Target, a polymerase nucleotidyl transferase domain-containing protein: MIAQKSDKTGYTKPSQTENMLHLSTVPHQAIEAFCRKHHVRRLSLFGSAARGELRPESDVDVLVEFQAEARVGFLELSRMQRELTEIFHRPVDLVPRAGLKPAIREQILEEEVVLYAA

Starting antibody Fv, with VH and VL each numbered sequentially: VH: QVQLVQSGAEVKKPGSSVKVSCKASGYTFPGIRDSWVRQAPGQGLEYLGIINPDTGGTNYNEKFKGRVTITADKSTSTAYMELSSLRSEDTAVYYCARLEYELFFFDWTIAVWGQGTMVTVSS VL: DVVMTQSPLSLPVTLGQPASISCRSSQSLLRSNGNNNLYWFQQRPGQSPRRLIYKASIRASGVPDRFSGSGSGTDFTLKISRVEAEDVGVYYCMQDRKRPYTFGQGTKLEIK

Computed backbone of the complex, before any changes:
């Protein structure tokens, strides 16, 4: 409803409204732009973040699959990791799909959180 | 925002099966899960199970394991719950409930419920 | 299974007066990340459940500010600062800390 906190100044806003409106938002546009820029086919969370067990100091584990024609080297992966860190406001551990052992892929089937799929 | 629309009421005989559908009006990021909960007339709520539609991974309440099967069809944005070997005590309203991942929490939350599907099991 | 216990199970309230509902869990709902995995749902007569509060204290979008949730660990409270006629229904707490997800028995709120 209408904010009533400004005592004739008109500049003060209730902080409670801002907190509640933004608590669950995902920067979908930033993730989509990132994935298109880097030719990502699928971007996912796994590990403690996907299970709801992420500790404040932990890296966010992110799984990436590239489009079939993409050739992504070490330097681009490093840039991607830094860009994701900015998007999530947390350190990101970026793992290409080829870097996962098959048994680990099976373990994450239920927990995996798909953030983007082309 | 997302709406879940479930299939219509069903009347079934004991020993038969029922399959309830739950169609979503859209897909949201981050990922989603679809859960199923039932409510017998005049009683409380009871969890049946959950599916991750992106991977096919499922988890079932052990009370119903062996009788409940939850599936999803990503091409139609529809989840299904099938309950077999029906008994009169399976008479209930069956709800689907969608979980959405919230990056602020790095965790899942139930965001929206379907309208419910009445399943009546009688001779 | 985590047992969720609500009190009272029946709550007659005069219009405009406050109401309070308690939920106790048999195990802690507090995770290592500091979140409490506890919901409050409202079910009006003939309707599906509606999310009021999640993570114990966060009010869902579109829920009036007269509803608030508090508590941590095993003890949780839903408060309605001023009960209105539209608040009639059954209120459930639910935990999603552990599978299977479990609900309290429900608290039927009525206007007396």
């Amino acid at each position: 409803m209408i904010a009533q906190k400004s005592d004739k100044t008109g500049y003060t806003k209730p902080s409670q409204t801002e907190n509640m409106l933004h608590l669950s938002t995902v920067p979908h546009q930033a993730i989509e732009a990132f994935c298109r820029k880097h030719h990502v086919r699928r971007l996912s969370l796994f590990g403690s973040a996907a299970r709801g067990e992420l500790r404040p100091e932990s890296d966010v584990d992110v799984l990436v699959e590239f489009q079939a024609e993409a050739r992504v080297g070490f330097l681009e992966l490093s840039r991607m990791q830094r860009e994701l860190t900015e998007i999530f406001h947390r350190p990101v551990d970026l793992v290409p799909r080829a870097g996962l052992k098959p048994a680990i892929r099976e373990q994450i089937l239920e927990e995996e959180v798909v953030l983007y799929a082309a | 925002q997302v709406q879940l629309v479930q299939s219509g009421a069903e009347v079934k005989k004991p020993g038969s099966s029922v399959k309830v559908s739950c169609k979503a009006s859209g897909y949201t990021f981050p990922g989603i899960r679809d859960s199923w909960v039932r409510q017998a007339p005049g009683q409380g709520l009871e969890y049946l199970g959950i599916i991750n539609p992106d991977t096919g991974g499922t988890n079932y309440n052990e009370k119903f394991k062996g009788r409940v099967t939850i599936t999803a069809d990503k091409s139609t944005s529809t989840a299904y719950m099938e309950l077999s070997s029906l008994r009169s005590e399976d008479t209930a309203v069956y709800y689907c409930a969608r979980l959405e991942y919230e990056l602020f929490f790095f965790d899942w939350t139930i965001a929206v419920w379907g309208q419910g599907t009445m399943v009546t099991v009688s001779s | 299974d985590v047992v969720m216990t609500q009190s009272p199970l029946s709550l007659p309230v005069t219009l405009g007066q406050p109401a309070s509902i308690s939920c106790r869990s048999s195990q802690s709902l507090l995770r290592s990340n500091g979140n409490n995995n506890l919901y409050w749902f409202q079910q009006r007569p003939g309707q599906s459940p509606r999310r009021l509060i999640y993570k114990a204290s966060i009010r869902a979008s579109g829920v009036p500010d007269r509803f608030s949730g508090s508590g941590s660990g095993t003890d949780f409270t839903l408060k309605i600062s001023r009960v209105e006629a539209e608040d009639v229904g059954v209120y459930y707490c639910m935990q999603d800390r552990k599978r299977p997800y479990t609900f309290g028995q429900g608290t039927k709120l009525e206007i007396k």

All structures and binding effects here are computed rather than measured, so they may be mistaken.

## Variant 1: VH P30Y

Q: VH P30Y would impair predicted recognition of the target. True?

A: Not true; predicted recognition improves. In CDR-H1, VH Pro30 only grazes the target, whereas tyrosine rests against target Ile31 and Leu115. The pose shifts and VH Phe29 loses contact with target Leu115, but fuller coverage of this hydrophobic patch probably outweighs that. This variant becomes the incumbent, the best design so far and the basis for the next change.

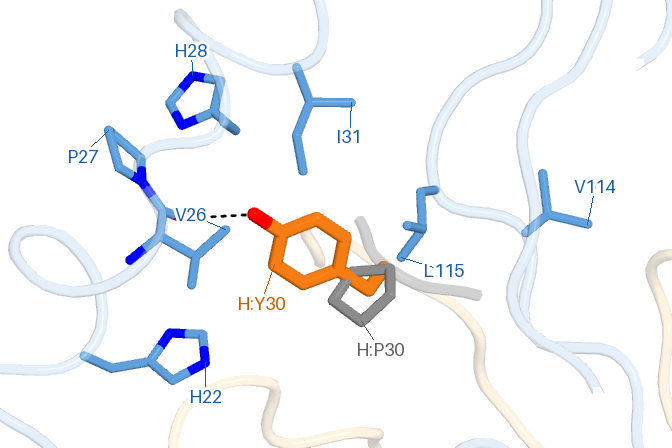
VH P30Y near target His28, Ile31 and Leu115, with the old side chain gray, the new one orange and target residues blue. Dashes in these pictures mark polar contacts in a single prediction; the text goes by what most predictions agree on, which may be fewer bonds.

## Variant 2: VH D54V

Q: Does VH D54V make the antibody a less effective binder in the model?

A: No; it is predicted to be about equally effective. Aspartate and valine at this CDR-H2 position both lie against target Val114, suggesting that the contact does not depend on charge. The incumbent stays.

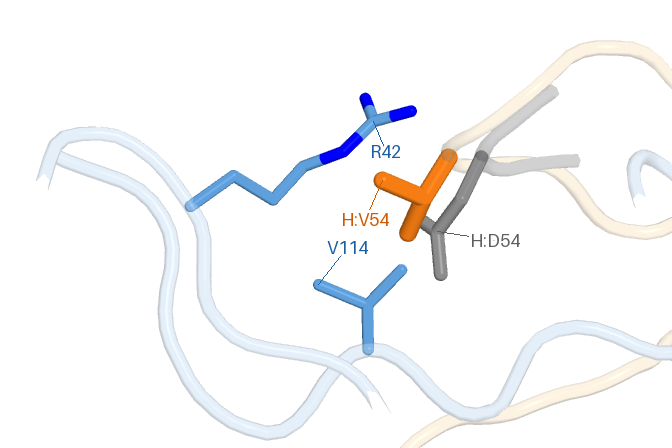
VH D54V beside target Arg42 and Val114.

## Variant 3: VH Y101I

Q: Consider VH Y101I. Does it raise, lower, or preserve predicted binding?

A: It lowers predicted binding sharply. In CDR-H3, VH Tyr101 fits against target Leu45, Ala49 and Val113 and hydrogen-bonds to the Ala49 backbone. Isoleucine hardly reaches these residues. The pose shifts, and although some contacts form elsewhere, VL Arg31 and Ser32 lose hydrogen bonds to the target backbone. A short, branched side chain seems unable to fill the ring's space. The incumbent keeps tyrosine.

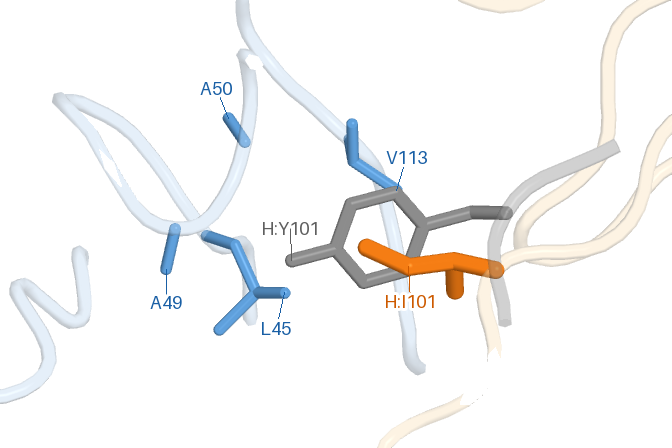
VH Y101I among target Leu45, Ala49, Ala50 and Val113.

## Variant 4: VL Y54R

Q: Weaker or stronger: predicted binding with VL Y54R?

A: Neither. The framework residue VL Tyr54 hydrogen-bonds to target Glu18, while arginine lies alongside that glutamate and forms a salt bridge. Trading one polar interaction for another may bring little once the cost of shedding water is paid. The change is not kept.

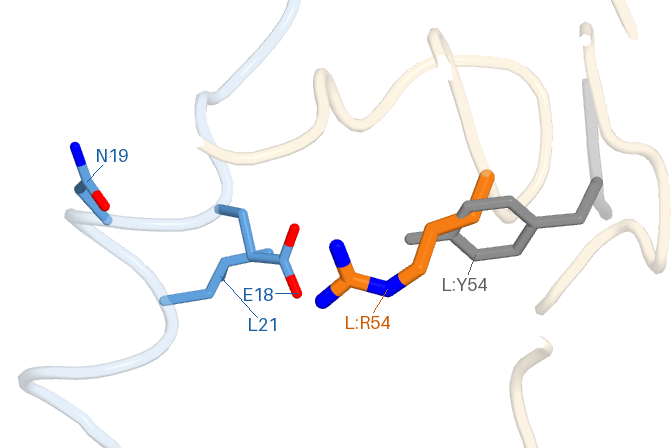
VL Y54R near target Glu18, Asn19 and Leu21.

## Variant 5: VH Y30W

Q: VH Y30W would impair modelled recognition of the target. True?

A: True, recognition is predicted to suffer. Tryptophan retains tyrosine's contacts with target Ile31 and Leu115 and adds His28, so the contacts alone do not explain the loss. The pose shifts, perhaps because the larger ring is awkward to accommodate. VH Tyr30 stays.

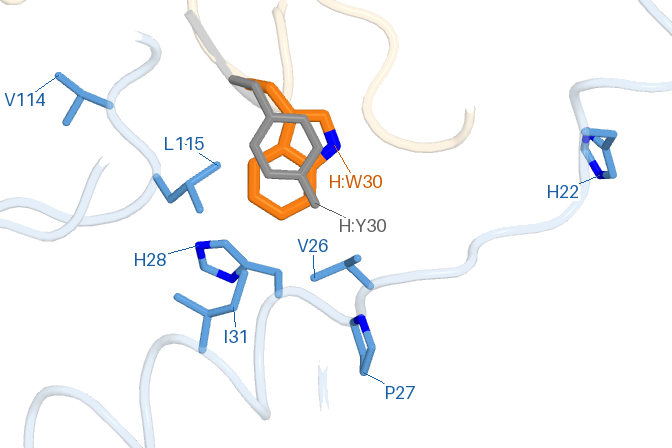
VH Y30W beside target His28, Ile31 and Leu115.

## Variant 6: VH L103F and F106Y

Q: Do VH L103F and F106Y together render the modelled binder less effective?

A: No, it is predicted to be more effective. In CDR-H3, VH Leu103 meets target Phe88, while phenylalanine also reaches target Val26, Leu45 and Leu115. At VH position 106, tyrosine keeps phenylalanine's contacts with target Leu54, Val60 and Arg90 but loses Phe88. Better filling of the hydrophobic cluster by VH Phe103 is a plausible reason, though neither change is tested alone. Both enter the incumbent.

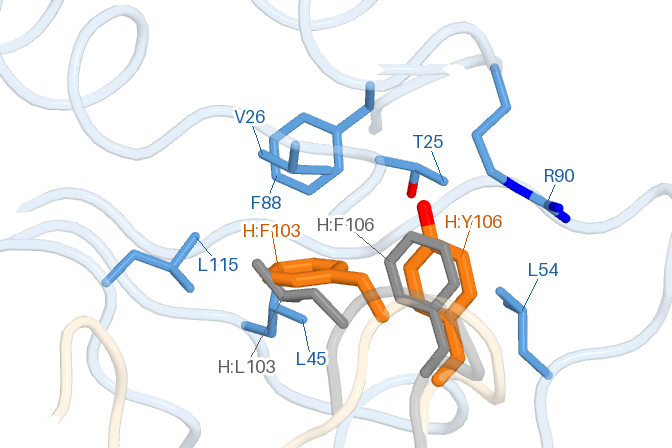
VH L103F and F106Y with target Val26, Leu45, Leu54, Phe88, Arg90 and Leu115.

## Variant 7: VH G57Y and F104P

Q: Consider VH G57Y with VH F104P. Does the pair raise, lower, or preserve computed binding?

A: It lowers it. VH Gly57 in CDR-H2 only brushes target Leu109 and Glu110, and tyrosine settles against both. In CDR-H3, VH Phe104 touches target Leu21, while proline makes no lasting contact. The pose shifts, and VH Arg33 loses its salt bridge to target Glu110. Crowding near that glutamate or loss of the phenylalanine could be responsible, and the two cannot be separated here. Neither change is kept.

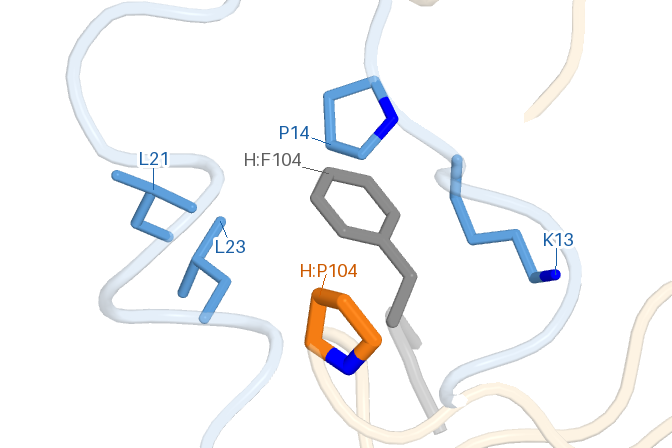
VH F104P near target Lys13, Pro14, Leu21 and Leu23.

## Variant 8: VL R99Y

Q: Weaker or stronger in the prediction: the binder with VL R99Y?

A: Neither. VL Arg99 in CDR-L3 forms a salt bridge with target Glu110. Tyrosine substitutes a hydrogen bond and close packing, while VH Ile50 and Asn59 lose touch with that glutamate. Gains and losses appear to balance, and the incumbent stands.

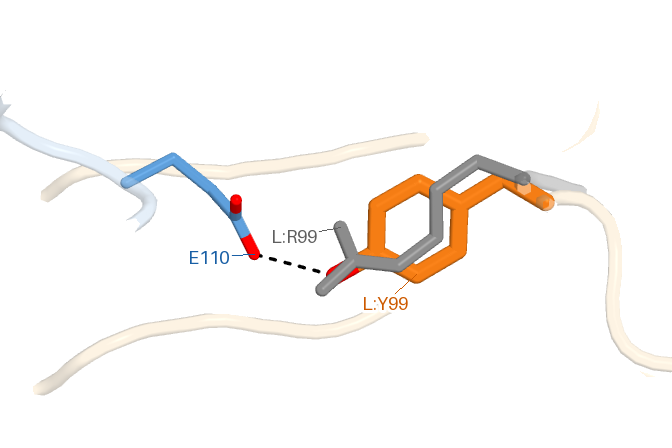
VL R99Y beside target Glu110.

## Variant 9: VH N52D

Q: VH N52D would be expected to impair recognition of the target. True?

A: True, and the predicted loss is large. VH Asn52 in CDR-H2 hydrogen-bonds to the backbone of target Leu109, Glu110 and Glu112. Aspartate keeps only a faint contact with Glu112, and VH Arg33 also loses its hold on target Glu110. The likely cause is that asparagine's amide can donate hydrogen bonds to backbone carbonyls, whereas aspartate cannot and brings negative charge to an acidic stretch. Asparagine stays.

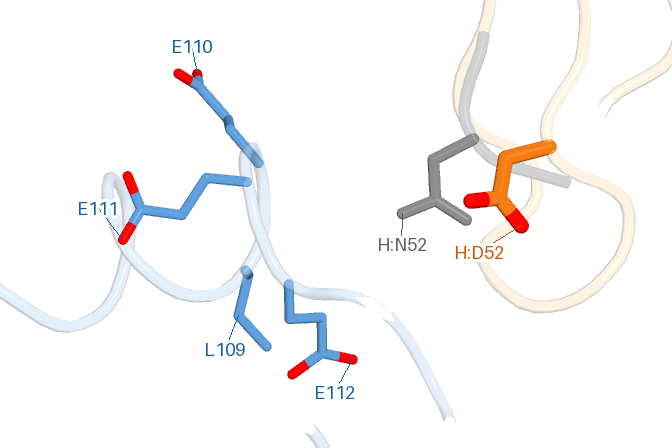
VH N52D against target Leu109, Glu110, Glu111 and Glu112.

## Variant 10: VH D107S

Q: Does VH D107S render the binder less effective in the model?

A: Yes, it is predicted to be less effective. VH Asp107 in CDR-H3 sits against target Gly52, which serine scarcely reaches. Despite some new contacts elsewhere, VL Arg31 loses hydrogen bonds to the backbone of target Arg51 and Gly52, and VH Gly31 loses its backbone bond to target Val114. Aspartate may therefore help position the surrounding loops. The incumbent retains it.

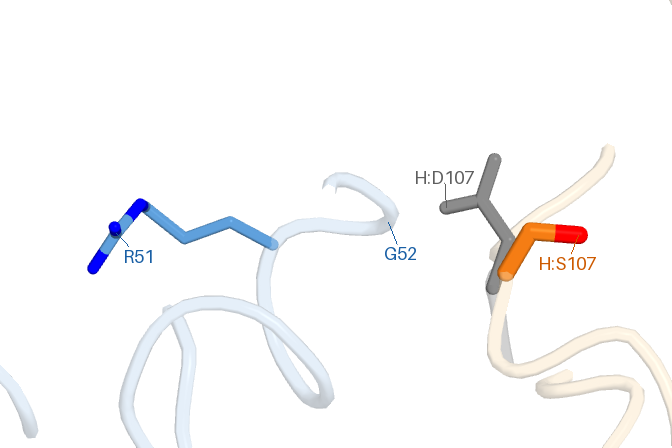
VH D107S next to target Arg51 and Gly52.

## Variant 11: VH Y101F

Q: Consider VH Y101F. Does it raise, lower, or preserve predicted binding?

A: It preserves it. Phenylalanine gives up the hydrogen bond to target Ala49, but still meets target Leu45 and Val113 and now touches Ala50. Set beside the isoleucine result, this suggests that the ring matters much more than the hydroxyl. The incumbent keeps VH Tyr101.

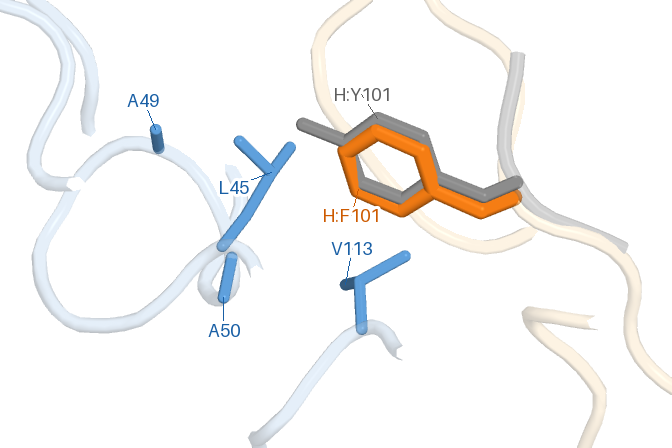
VH Y101F among target Leu45, Ala49, Ala50 and Val113.

## Variant 12: VH R33K

Q: Weaker or stronger: modelled binding with VH R33K?

A: Stronger, by prediction. VH Arg33 in CDR-H1 lies against target Glu110 and Glu111, hydrogen-bonds to their backbone and forms a salt bridge with Glu110. Lysine keeps only the packing and salt bridge with Glu110, so the contacts do not account for the gain. Its smaller charged group may simply fit more easily. The change joins the incumbent.

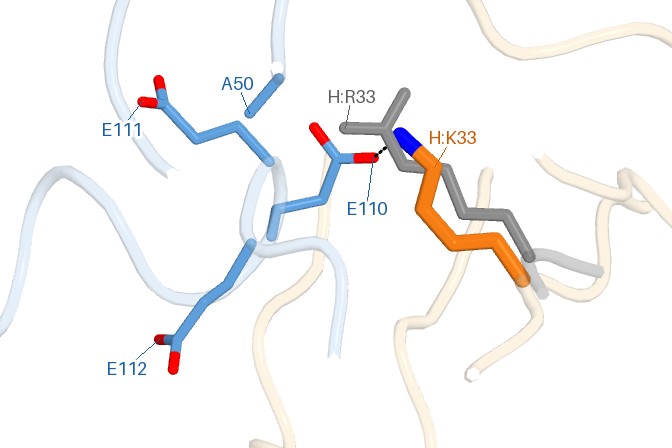
VH R33K near target Ala50, Glu110, Glu111 and Glu112.

## Variant 13: VH D54F

Q: VH D54F would impair computed recognition of the target. True?

A: Not true; predicted recognition stays steady. Like aspartate, phenylalanine leans on target Val114, and its backbone adds a hydrogen bond to target Arg42. With acidic, branched and aromatic residues faring alike, this position appears tolerant. The incumbent is unchanged.

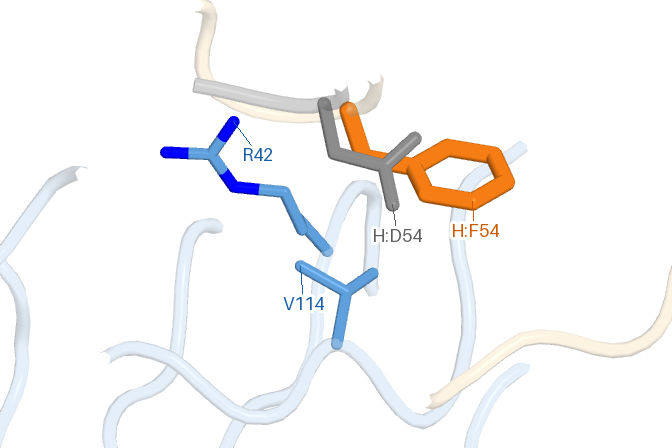
VH D54F beside target Arg42 and Val114.

## Variant 14: VL S61N

Q: Is VL S61N predicted to render the binder less effective?

A: No; about equally effective in the model. VL Ser61 in CDR-L2 just skims target Asn19, whereas asparagine hydrogen-bonds with both target Glu18 and Asn19. Bonds to this target loop may do little more than replace bonds to water. The change is not carried forward.

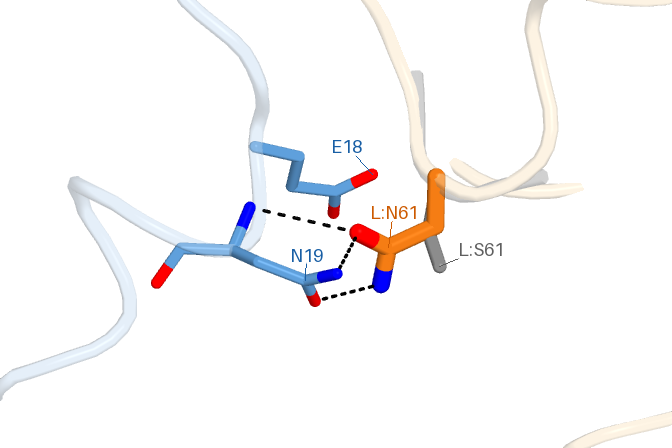
VL S61N next to target Glu18 and Asn19.

## Variant 15: VH Y30L

Q: Consider VH Y30L. Does it raise, lower, or preserve expected binding?

A: It preserves it. In the current incumbent, VH Tyr30 contacts target His28 and Leu115 and hydrogen-bonds to the backbone of target Val26 and His28. With leucine, the pose shifts and the side chain rests on target Val114 and Tyr116, while VH Phe29, Gly31 and Phe103 lose contacts. Alternative hydrophobic packing apparently compensates, so a ring seems optional here. Tyrosine stays.

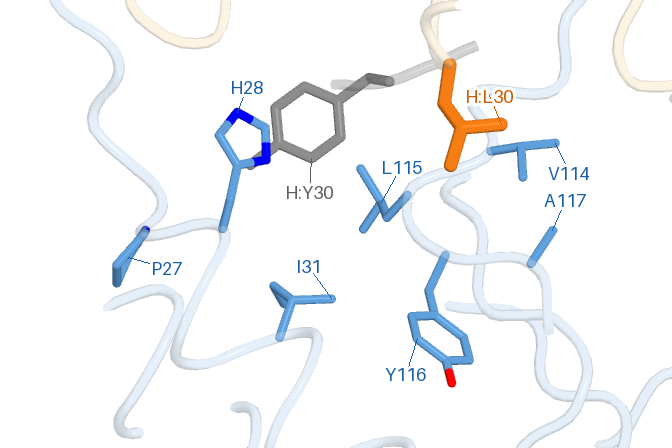
VH Y30L near target His28, Val114, Leu115 and Tyr116.

## The best design and what the target wants

The overall best design carries VH P30Y, R33K, L103F and F106Y. It is predicted to bind far better than the start, and its interface is modelled with confidence.

Its sequence: VH: QVQLVQSGAEVKKPGSSVKVSCKASGYTFYGIKDSWVRQAPGQGLEYLGIINPDTGGTNYNEKFKGRVTITADKSTSTAYMELSSLRSEDTAVYYCARLEYEFFFYDWTIAVWGQGTMVTVSS VL: DVVMTQSPLSLPVTLGQPASISCRSSQSLLRSNGNNNLYWFQQRPGQSPRRLIYKASIRASGVPDRFSGSGSGTDFTLKISRVEAEDVGVYYCMQDRKRPYTFGQGTKLEIK

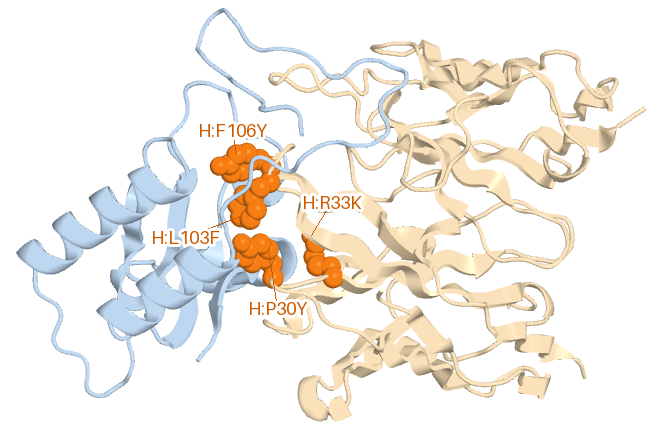
The whole final complex, with the target pale blue, the binder pale orange and side chains that differ from the start as orange spheres.

The predictions favor an aromatic CDR-H3 against the target's hydrophobic surface. VH position 101 calls for a ring, tyrosine or phenylalanine, beside target Leu45 and Val113. VH Phe103 and Tyr106 are favored as a pair, the first near target Val26, Phe88 and Leu115, the second near target Leu54 and Val60. At VH position 30, tyrosine and leucine serve about equally.

Along the acidic stretch around target Glu110, the predictions favor a neutral hydrogen-bond donor, VH Asn52, and lysine over arginine at VH position 33. They also favor keeping VH Asp107 beside target Gly52. VH position 54 and VL positions 54, 61 and 99 accept the alternatives tried without predicted benefit.

The predictions weigh most heavily against VH Y101I and N52D. They also argue against proline or tryptophan at VH position 30, serine at VH position 107, and the combination of VH G57Y and F104P.